A tryptophan sits on a helix at this binding site, with more helical surface and a short glycine-tryptophan-asparagine loop nearby. The target is a transcriptional regulator with an XRE-family helix-turn-helix domain, from Hyphomicrobiales, and the binder is a nanobody.

Target sequence: MKSLKDWREGKGWNTQRLAEELGLDERSGAGTVWRWETGRSRPDADVVAKIAEITGGAVTAHDMHLTRLAFLQVKSPSAGVAA

Starting nanobody: QVQLQESGGGLVQAGGSLRLSCTASGRTSSDYGIGWFRQAPGKDREFVAAILLSDGDTDNAGSVKGRFTISRDNAKNTVYLQMNSLKPEDTAVYYCAAVRDFYSTFPNEYRYWGQGTQVTVSS

In silico complex, binder last:
């Protein structure tokens, strides 16, 4: 299992390069990818499918879901189940 | 446009500490990622740490994790890099840089750059 950020950096790609591969807007695409990679937002199902395709299955829908959940737990530990 | 000014560099003995400052002026209505990069002679710029100004989210390079801490004081438009347990290999010119809406470990994603401040760690 590999986060999208780790996969992208392992390819030597900056954020804008992955945004281009996903067909995102040139001006805002890097920020959008960054928000997905950090879990600040979740990509829609069609983007998740494209991420899985681009990464050859290394980054799955479940991986993106876990990234989002991890952000929500860190952002609001008192609202989540904290240790 | 945004102008960045680093300060706080200098000469310090190994094991010592320094705090660098990066003060921003100009247009500040957008959210910014602020990154610190360093460049030793003959090497490429290397990512050190970054912070998103709006919520304080941070990332650190593995080589400095546990020793360097990035923080912000938005009221002063300033980002700090607290450098502890300094080693001679930390010797470099340190740059702060800014990009809108995110941060990155890649220098080529940053639009605005400071002039750099020299940090020299002696044995």
């Amino acid at each position: 299992m590999k986060s999208l950020k780790d996969w992208r950096e392992g390819k030597g790609w900056n954020t804008q390069r992955l945004a281009e591969e996903l067909g995102l807007d040139e001006r805002s695409g890097a920020g959008t990818v960054w928000r997905w990679e950090t879990g600040r937002s979740r990509p829609d199902a069609d983007v998740v499918a494209k991420i899985a395709e681009i990464t050859g299955g290394a980054v799955t829908a479940h991986d993106m879901h876990l990234t989002r959940l991890a952000f929500l737990q860190v952002k609001s530990p008192s609202a989540g189940v904290a240790a | 446009q945004v102008q960045l000014q680093e300060s706080g560099g200098g000469l310090v003995q190994a094991g010592g500490s320094l705090r660098l400052s990066c003060t921003a002026s100009g247009r500040t209505s957008s959210d910014y990622g602020i990154g610190w990069f360093r460049q030793a002679p003959g090497k490429d710029r290397e990512f050190v740490a970054a912070i998103l100004l709006s919520d304080g989210d941070t990332d650190n390079a593995g080589s400095v994790k546990g020793r360097f801490t990035i923080s912000r004081d938005n009221a002063k438009n300033t980002v700090y890099l607290q450098m502890n347990s300094l080693k001679p290999e930390d010797t470099a010119v340190y740059y702060c840089a800014a990009v809108r809406d995110f941060y990155s470990t890649f220098p080529n994603e940053y639009r605005y750059w400071g002039q750099g401040t020299q940090v020299t760690v002696s044995s």

Every structure and outcome here is a computed prediction, with no measurement behind it. Numbering runs sequentially along each chain rather than by an antibody scheme. Substitutions are always in the binder, and each trial is compared with the running best, initially the starting nanobody.

## Trial 1: position 102

Problem: Tell me whether F102->N in CDR3 leaves predicted binding better or worse than the running best.

Solution: Far worse. The binder's F102 lies against target A30, G31 and W34, and with asparagine the model finds no convincing placement for the binder. A small polar amide probably cannot replace a ring over this nonpolar patch. The starting design stays.

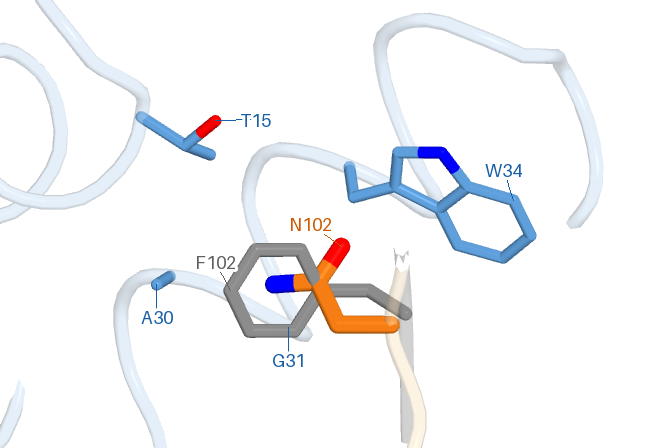
F102->N, laid onto the earlier pose near target A30, G31 and W34, with the old side chain gray, the new one orange and the target's residues blue. Only one of the repeated predictions is pictured each time, with dashes for its possible hydrogen bonds; a bond that most other predictions lack is treated as absent in the text.

## Trial 2: positions 55 and 102

Problem: In the computational model, do D55->Q in CDR2 and F102->W in CDR3 tighten or loosen the complex?

Solution: They loosen it greatly, leaving no reliable pose. Glutamine lacks the charge for D55's salt bridge to target R40, and tryptophan may be too bulky for F102's place beside target G31. Either could be responsible, and neither is kept.

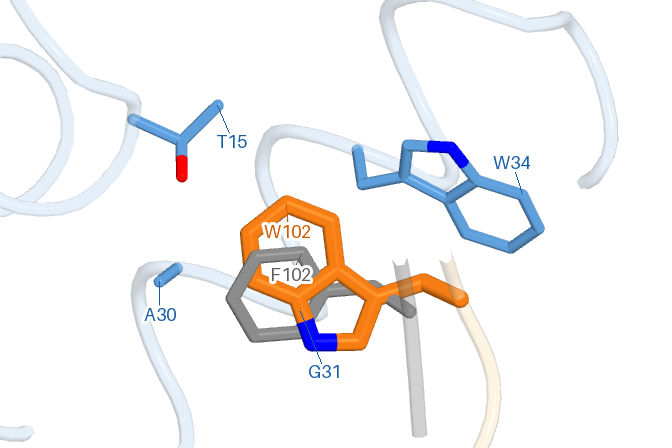
F102->W with target T15, A30, G31 and W34.

## Trial 3: positions 103, 104 and 106

Problem: Do Y103->W, S104->A and F106->I, all in CDR3, compromise predicted recognition of the target?

Solution: Yes, severely. In the running best, Y103 rests on target W34 and shares a backbone hydrogen bond with it, S104 grazes target T15, and F106 covers the target's G12, W13 and N14 loop. The variant has no dependable pose and is dropped. Reshaping both aromatic contacts may spoil the fit.

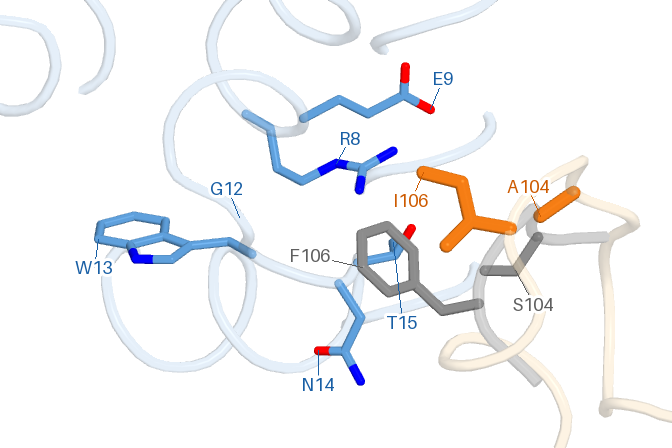
F106->I and S104->A with target G12, W13, N14 and T15.

## Trial 4: position 109

Problem: Would E109->K in CDR3 hurt the binder's predicted grip?

Solution: Yes, it would weaken it greatly. E109 lies against target N14 and T15, hydrogen bonding to T15 and to the backbone of T15 and Q16. A carboxylate accepts bonds from backbone amides, which lysine's amine cannot do, and this plausibly explains why the pose becomes uncertain. E109 stays.

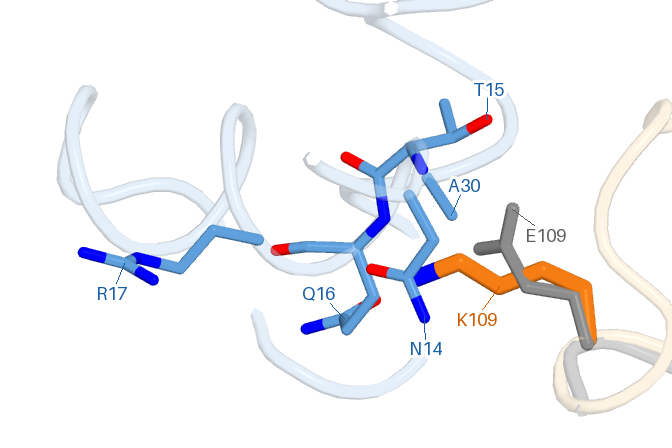
E109->K, laid onto the earlier pose near target N14, T15 and Q16.

## Trial 5: positions 28 and 52

Problem: Predicted gain, loss or no change from T28->I in CDR1 and L52->V in CDR2?

Solution: Gain. Position 28 makes no lasting contact with either side chain. V52 meets target W34 as leucine did, while Y103 loses its backbone hydrogen bond to that residue. The shorter valine may fit the ring more comfortably, but the contacts do not explain the gain or assign the credit. Both substitutions enter the running best.

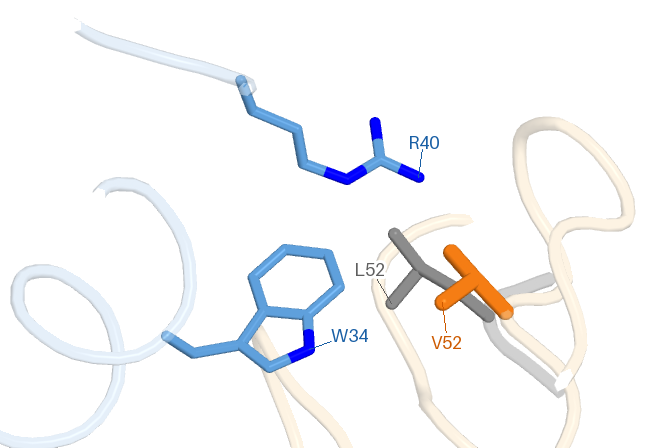
L52->V with target W34 and R40.

## Trial 6: position 106

Problem: Explain what F106->Y in CDR3 does to predicted binding.

Solution: It impairs it. Tyrosine keeps the contacts with target G12, W13 and N14, reaches E9 and adds a hydrogen bond to the W13 backbone. Perhaps taking the hydroxyl out of water costs more than that bond repays. Extra contacts do not guarantee a better design, and F106 stays.

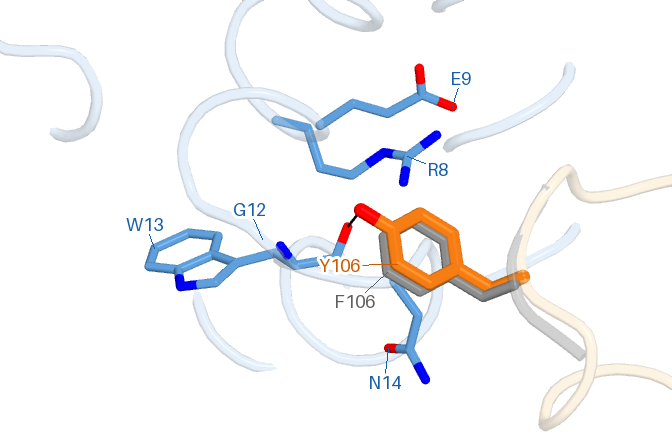
F106->Y with target E9, G12, W13 and N14.

## Trial 7: positions 57, 102 and 106

Problem: Is predicted binding better or worse with D57->K in CDR2 plus F102->I and F106->G in CDR3?

Solution: Far worse, with no settled pose. Lysine puts a positive charge where D57 pairs with target R40, isoleucine replaces the flat ring on target W34, and glycine leaves nothing to cover the target loop around W13. Any of these could matter, and all are discarded.

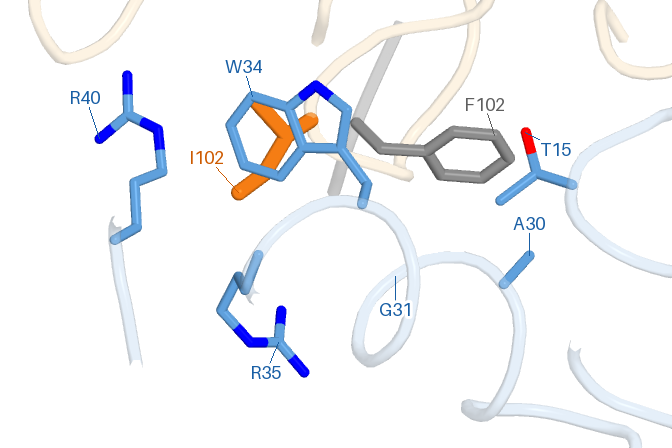
F102->I, laid onto the earlier pose near target A30, G31 and W34.

## Trial 8: positions 103 and 106

Problem: Do Y103->W and F106->L in CDR3 tighten or loosen the modelled complex?

Solution: They loosen it sharply, and the binder can no longer be placed reliably. A larger ring may crowd target W34, while leucine offers the target's G12 to N14 loop no flat face. As in trial 3, hydrophobic character alone seems insufficient across this pair. The running best stands.

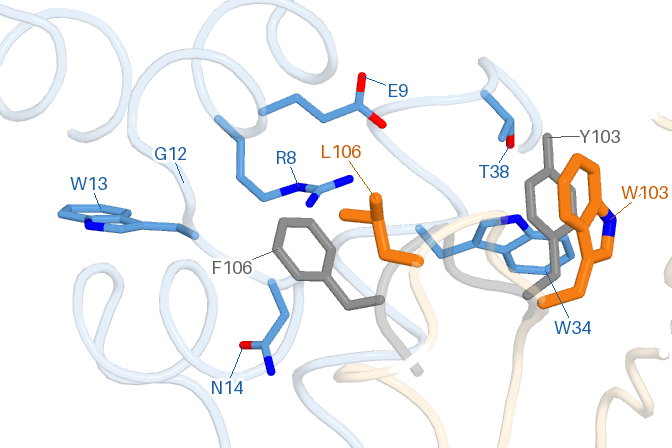
F106->L and Y103->W with target G12, W13, N14 and W34.

## Trial 9: positions 101, 106 and 108

Problem: Is recognition compromised in the model by D101->S, F106->V and N108->S in CDR3?

Solution: Yes, badly. D101 only brushes target G31, W34 and R35, but F106 covers the target loop and N108 hydrogen bonds to target N14. The shorter replacements may fall short of these partners, and no credible pose emerges. None is retained.

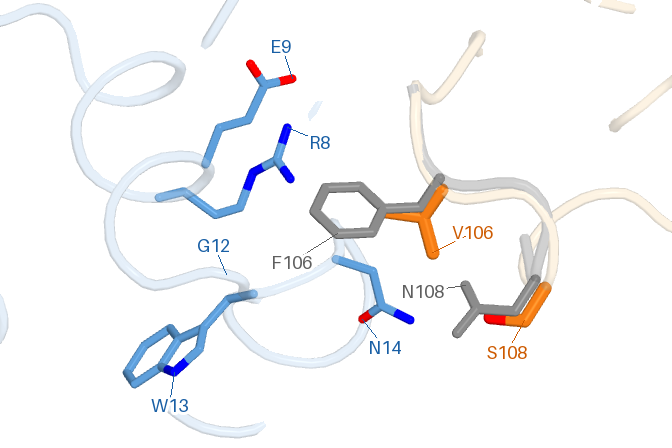
F106->V and N108->S, laid onto the earlier pose near target G12, W13 and N14.

## Trial 10: position 57

Problem: Would D57->G in CDR2 be expected to hurt the binder's grip?

Solution: No, it would improve it. The salt bridge to target R40 disappears and glycine hardly reaches that residue, while the binder's F106 gains contact with target E9. With D55 also available to pair with R40, this acid may be dispensable, and glycine may let the loop settle more easily. G57 joins the running best.

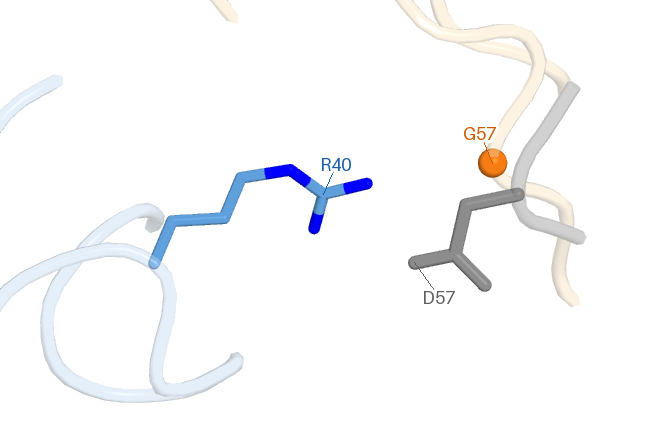
D57->G with target R40.

## Trial 11: positions 57, 59 and 102

Problem: Gain, loss or no change in the model from G57->N and D59->K in CDR2 with F102->R in CDR3?

Solution: A large loss, and the pose is unresolved. In the running best, G57 and D59 only skim target R40 and K5, respectively. Lysine may repel K5, and arginine brings charge to the nonpolar patch that F102 covers. Their effects cannot be separated, and all are set aside.

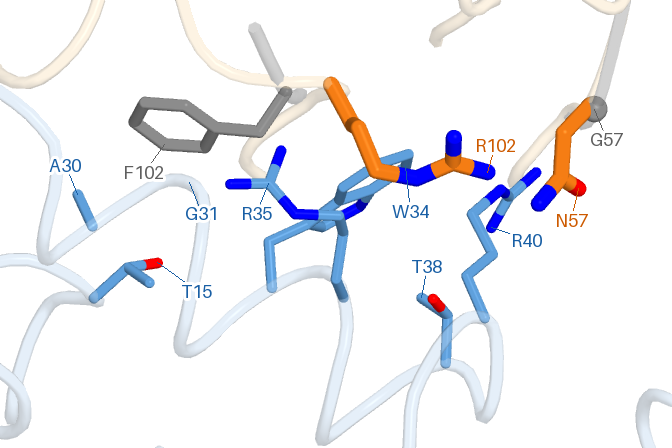
F102->R and G57->N, laid onto the earlier pose near target A30, G31, W34 and R40.

## Trial 12: positions 52, 108 and 109

Problem: What do V52->L in CDR2 and N108->D and E109->D in CDR3 do to predicted binding?

Solution: They impair it. L52 still meets target W34, and Y103 regains its backbone hydrogen bond there. D109 preserves the glutamate's contacts and adds a hydrogen bond to target N14, but D108 loses the one asparagine made to N14. That loss or the returning leucine may outweigh the additions. The running best is unchanged.

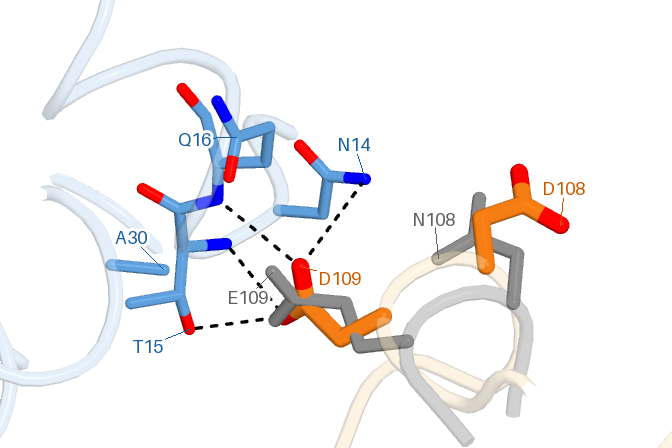
E109->D and N108->D with target N14, T15 and Q16.

## Trial 13: positions 28, 52 and 99

Problem: Tell me whether I28->T in CDR1, V52->L in CDR2 and V99->A in CDR3 leave predicted binding better or worse.

Solution: Worse. Positions 28 and 99 make no persistent target contact before or after. Leucine again lies on target W34, and Y103's backbone hydrogen bond returns. The result agrees with trial 5, which this partly reverses, although V99->A could also contribute. The variant is dropped.

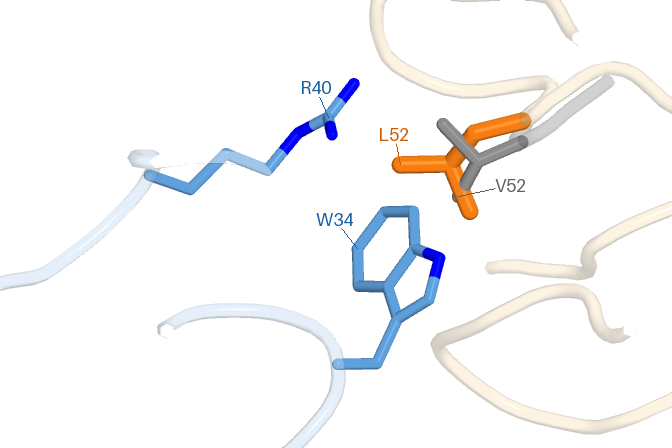
V52->L with target W34 and R40.

## Trial 14: positions 52, 57 and 101

Problem: In the model, do V52->L and G57->D in CDR2 with D101->N in CDR3 tighten or loosen the complex?

Solution: They loosen it greatly. L52 keeps contact with target W34, D57 restores the salt bridge to target R40, and N101 grazes target W34 and R35 but no longer G31. Undoing earlier changes at 52 and 57 probably contributes, though the contacts do not explain so large a drop. Nothing carries forward.

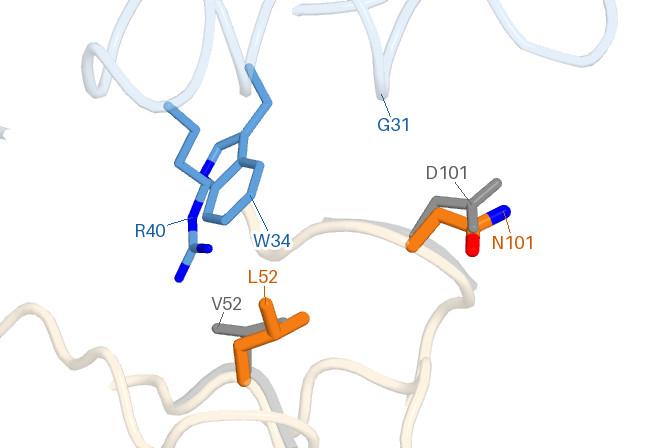
V52->L and D101->N with target G31, W34 and R40.

## Trial 15: positions 34, 101 and 108

Problem: Do I34->M in CDR1 with D101->N and N108->E in CDR3 compromise predicted recognition?

Solution: No, recognition improves. The binder's residue 34 has no regular contact with the target either way. N101 brushes target G31, W34 and R35 as aspartate did, and E108 keeps the hydrogen bond to target N14, perhaps through a reach that D108 lacked. These similar contacts leave the gain unexplained, but D101->N is evidently tolerated in this company. All three enter the running best.

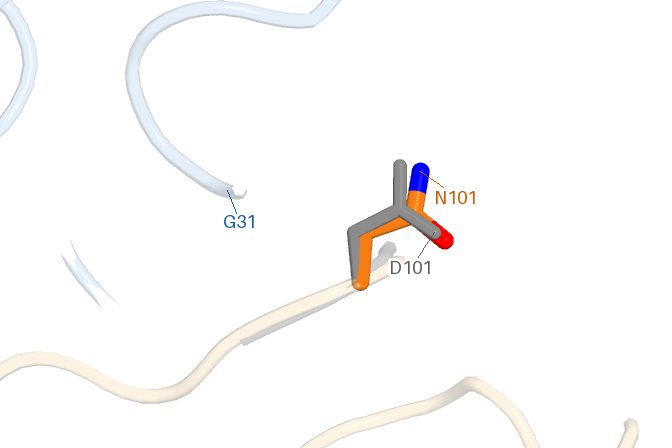
D101->N with target G31.

## Trial 16: positions 105 and 106

Problem: Would T105->H and F106->S in CDR3 hurt the modelled grip?

Solution: Yes, they would weaken it severely, leaving no trustworthy pose. T105 hydrogen bonds to target E9, a geometry the bulkier histidine may not reproduce. Serine gives up the broad surface F106 lays over target G12, W13 and N14. Neither is adopted.

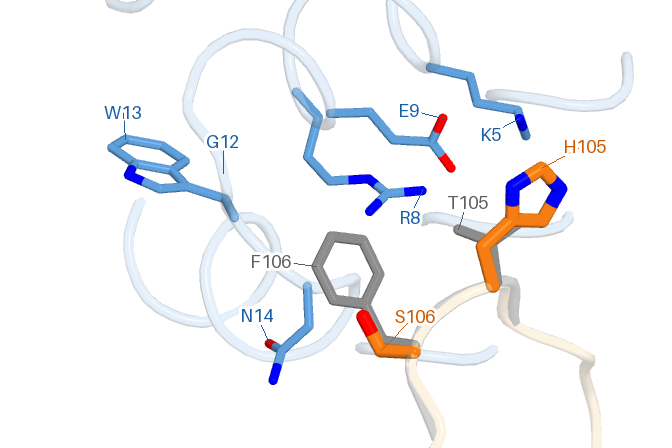
F106->S and T105->H, laid onto the earlier pose near target E9, G12, W13 and N14.

## Trial 17: positions 102 and 103

Problem: Computed gain, loss or no change from F102->V and Y103->H in CDR3?

Solution: A large loss. Both original rings lie against target W34, with F102 also covering A30 and G31. Valine and the more polar histidine are smaller and probably leave that surface poorly covered. The model cannot place this variant with confidence, and the running best holds.

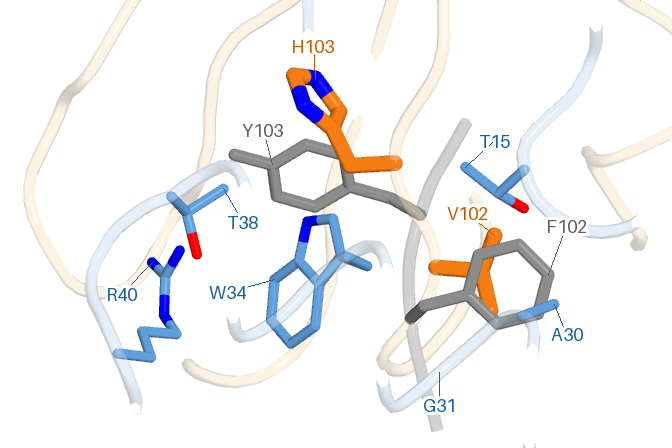
F102->V and Y103->H with target A30, G31 and W34.

## Trial 18: positions 106 and 109

Problem: Explain what F106->L and E109->T in CDR3 do to expected binding.

Solution: They impair it greatly, and no clear pose remains. Leucine removes the ring from target G12, W13 and N14, while the short, neutral threonine is unlikely to reproduce E109's hydrogen bonds to target T15 and Q16. Either may be responsible, and both are discarded.

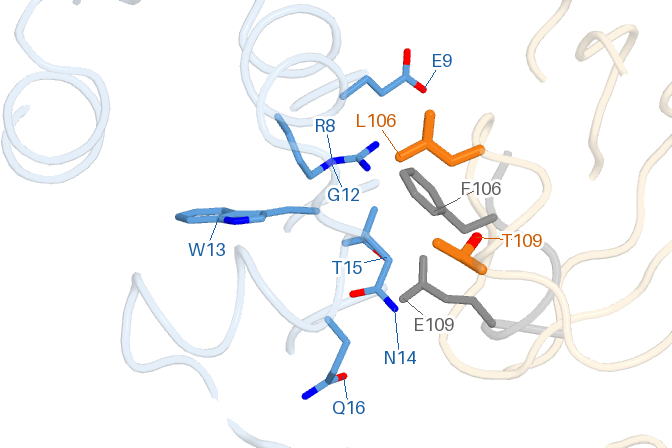
F106->L and E109->T with target G12, W13, N14, T15 and Q16.

## What this target wants

The overall best is the design from trial 15, carrying T28->I, I34->M, L52->V, D57->G, D101->N and N108->E. It is predicted to bind far better than the start, and its interface is modelled with confidence.

Final nanobody: QVQLQESGGGLVQAGGSLRLSCTASGRISSDYGMGWFRQAPGKDREFVAAIVLSDGGTDNAGSVKGRFTISRDNAKNTVYLQMNSLKPEDTAVYYCAAVRNFYSTFPEEYRYWGQGTQVTVSS

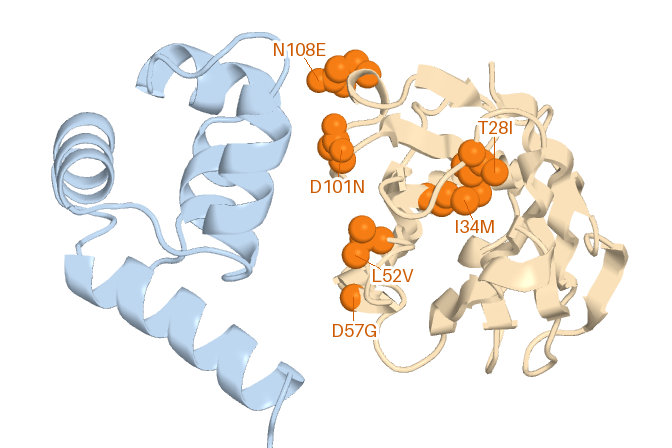
The final complex, with the target pale blue, the binder pale orange and the side chains that differ from the start as orange spheres.

The predictions favor an aromatic CDR3: F102 over target A30, G31 and W34, Y103 against W34, and F106 across the G12 to N14 loop. Every variant altering these rings fares worse, although only F102->N and F106->Y are tested alone. Around them, the model favors hydrogen bonds from T105 to target E9, from E108 to target N14, and from an acid at 109 to target T15 and the backbone of T15 and Q16.

In CDR2, the favored design sets a compact valine at 52 against target W34, has glycine at 57, and keeps D55 and D59 in salt bridges with target R40 and K5. The predictions argue against lysine at 109, a small polar residue at 102 and an added hydroxyl at 106, and less directly against positive charges facing target K5 or R40. They also caution against adding bonds for their own sake, since a design here can give up a salt bridge and still be predicted to bind better.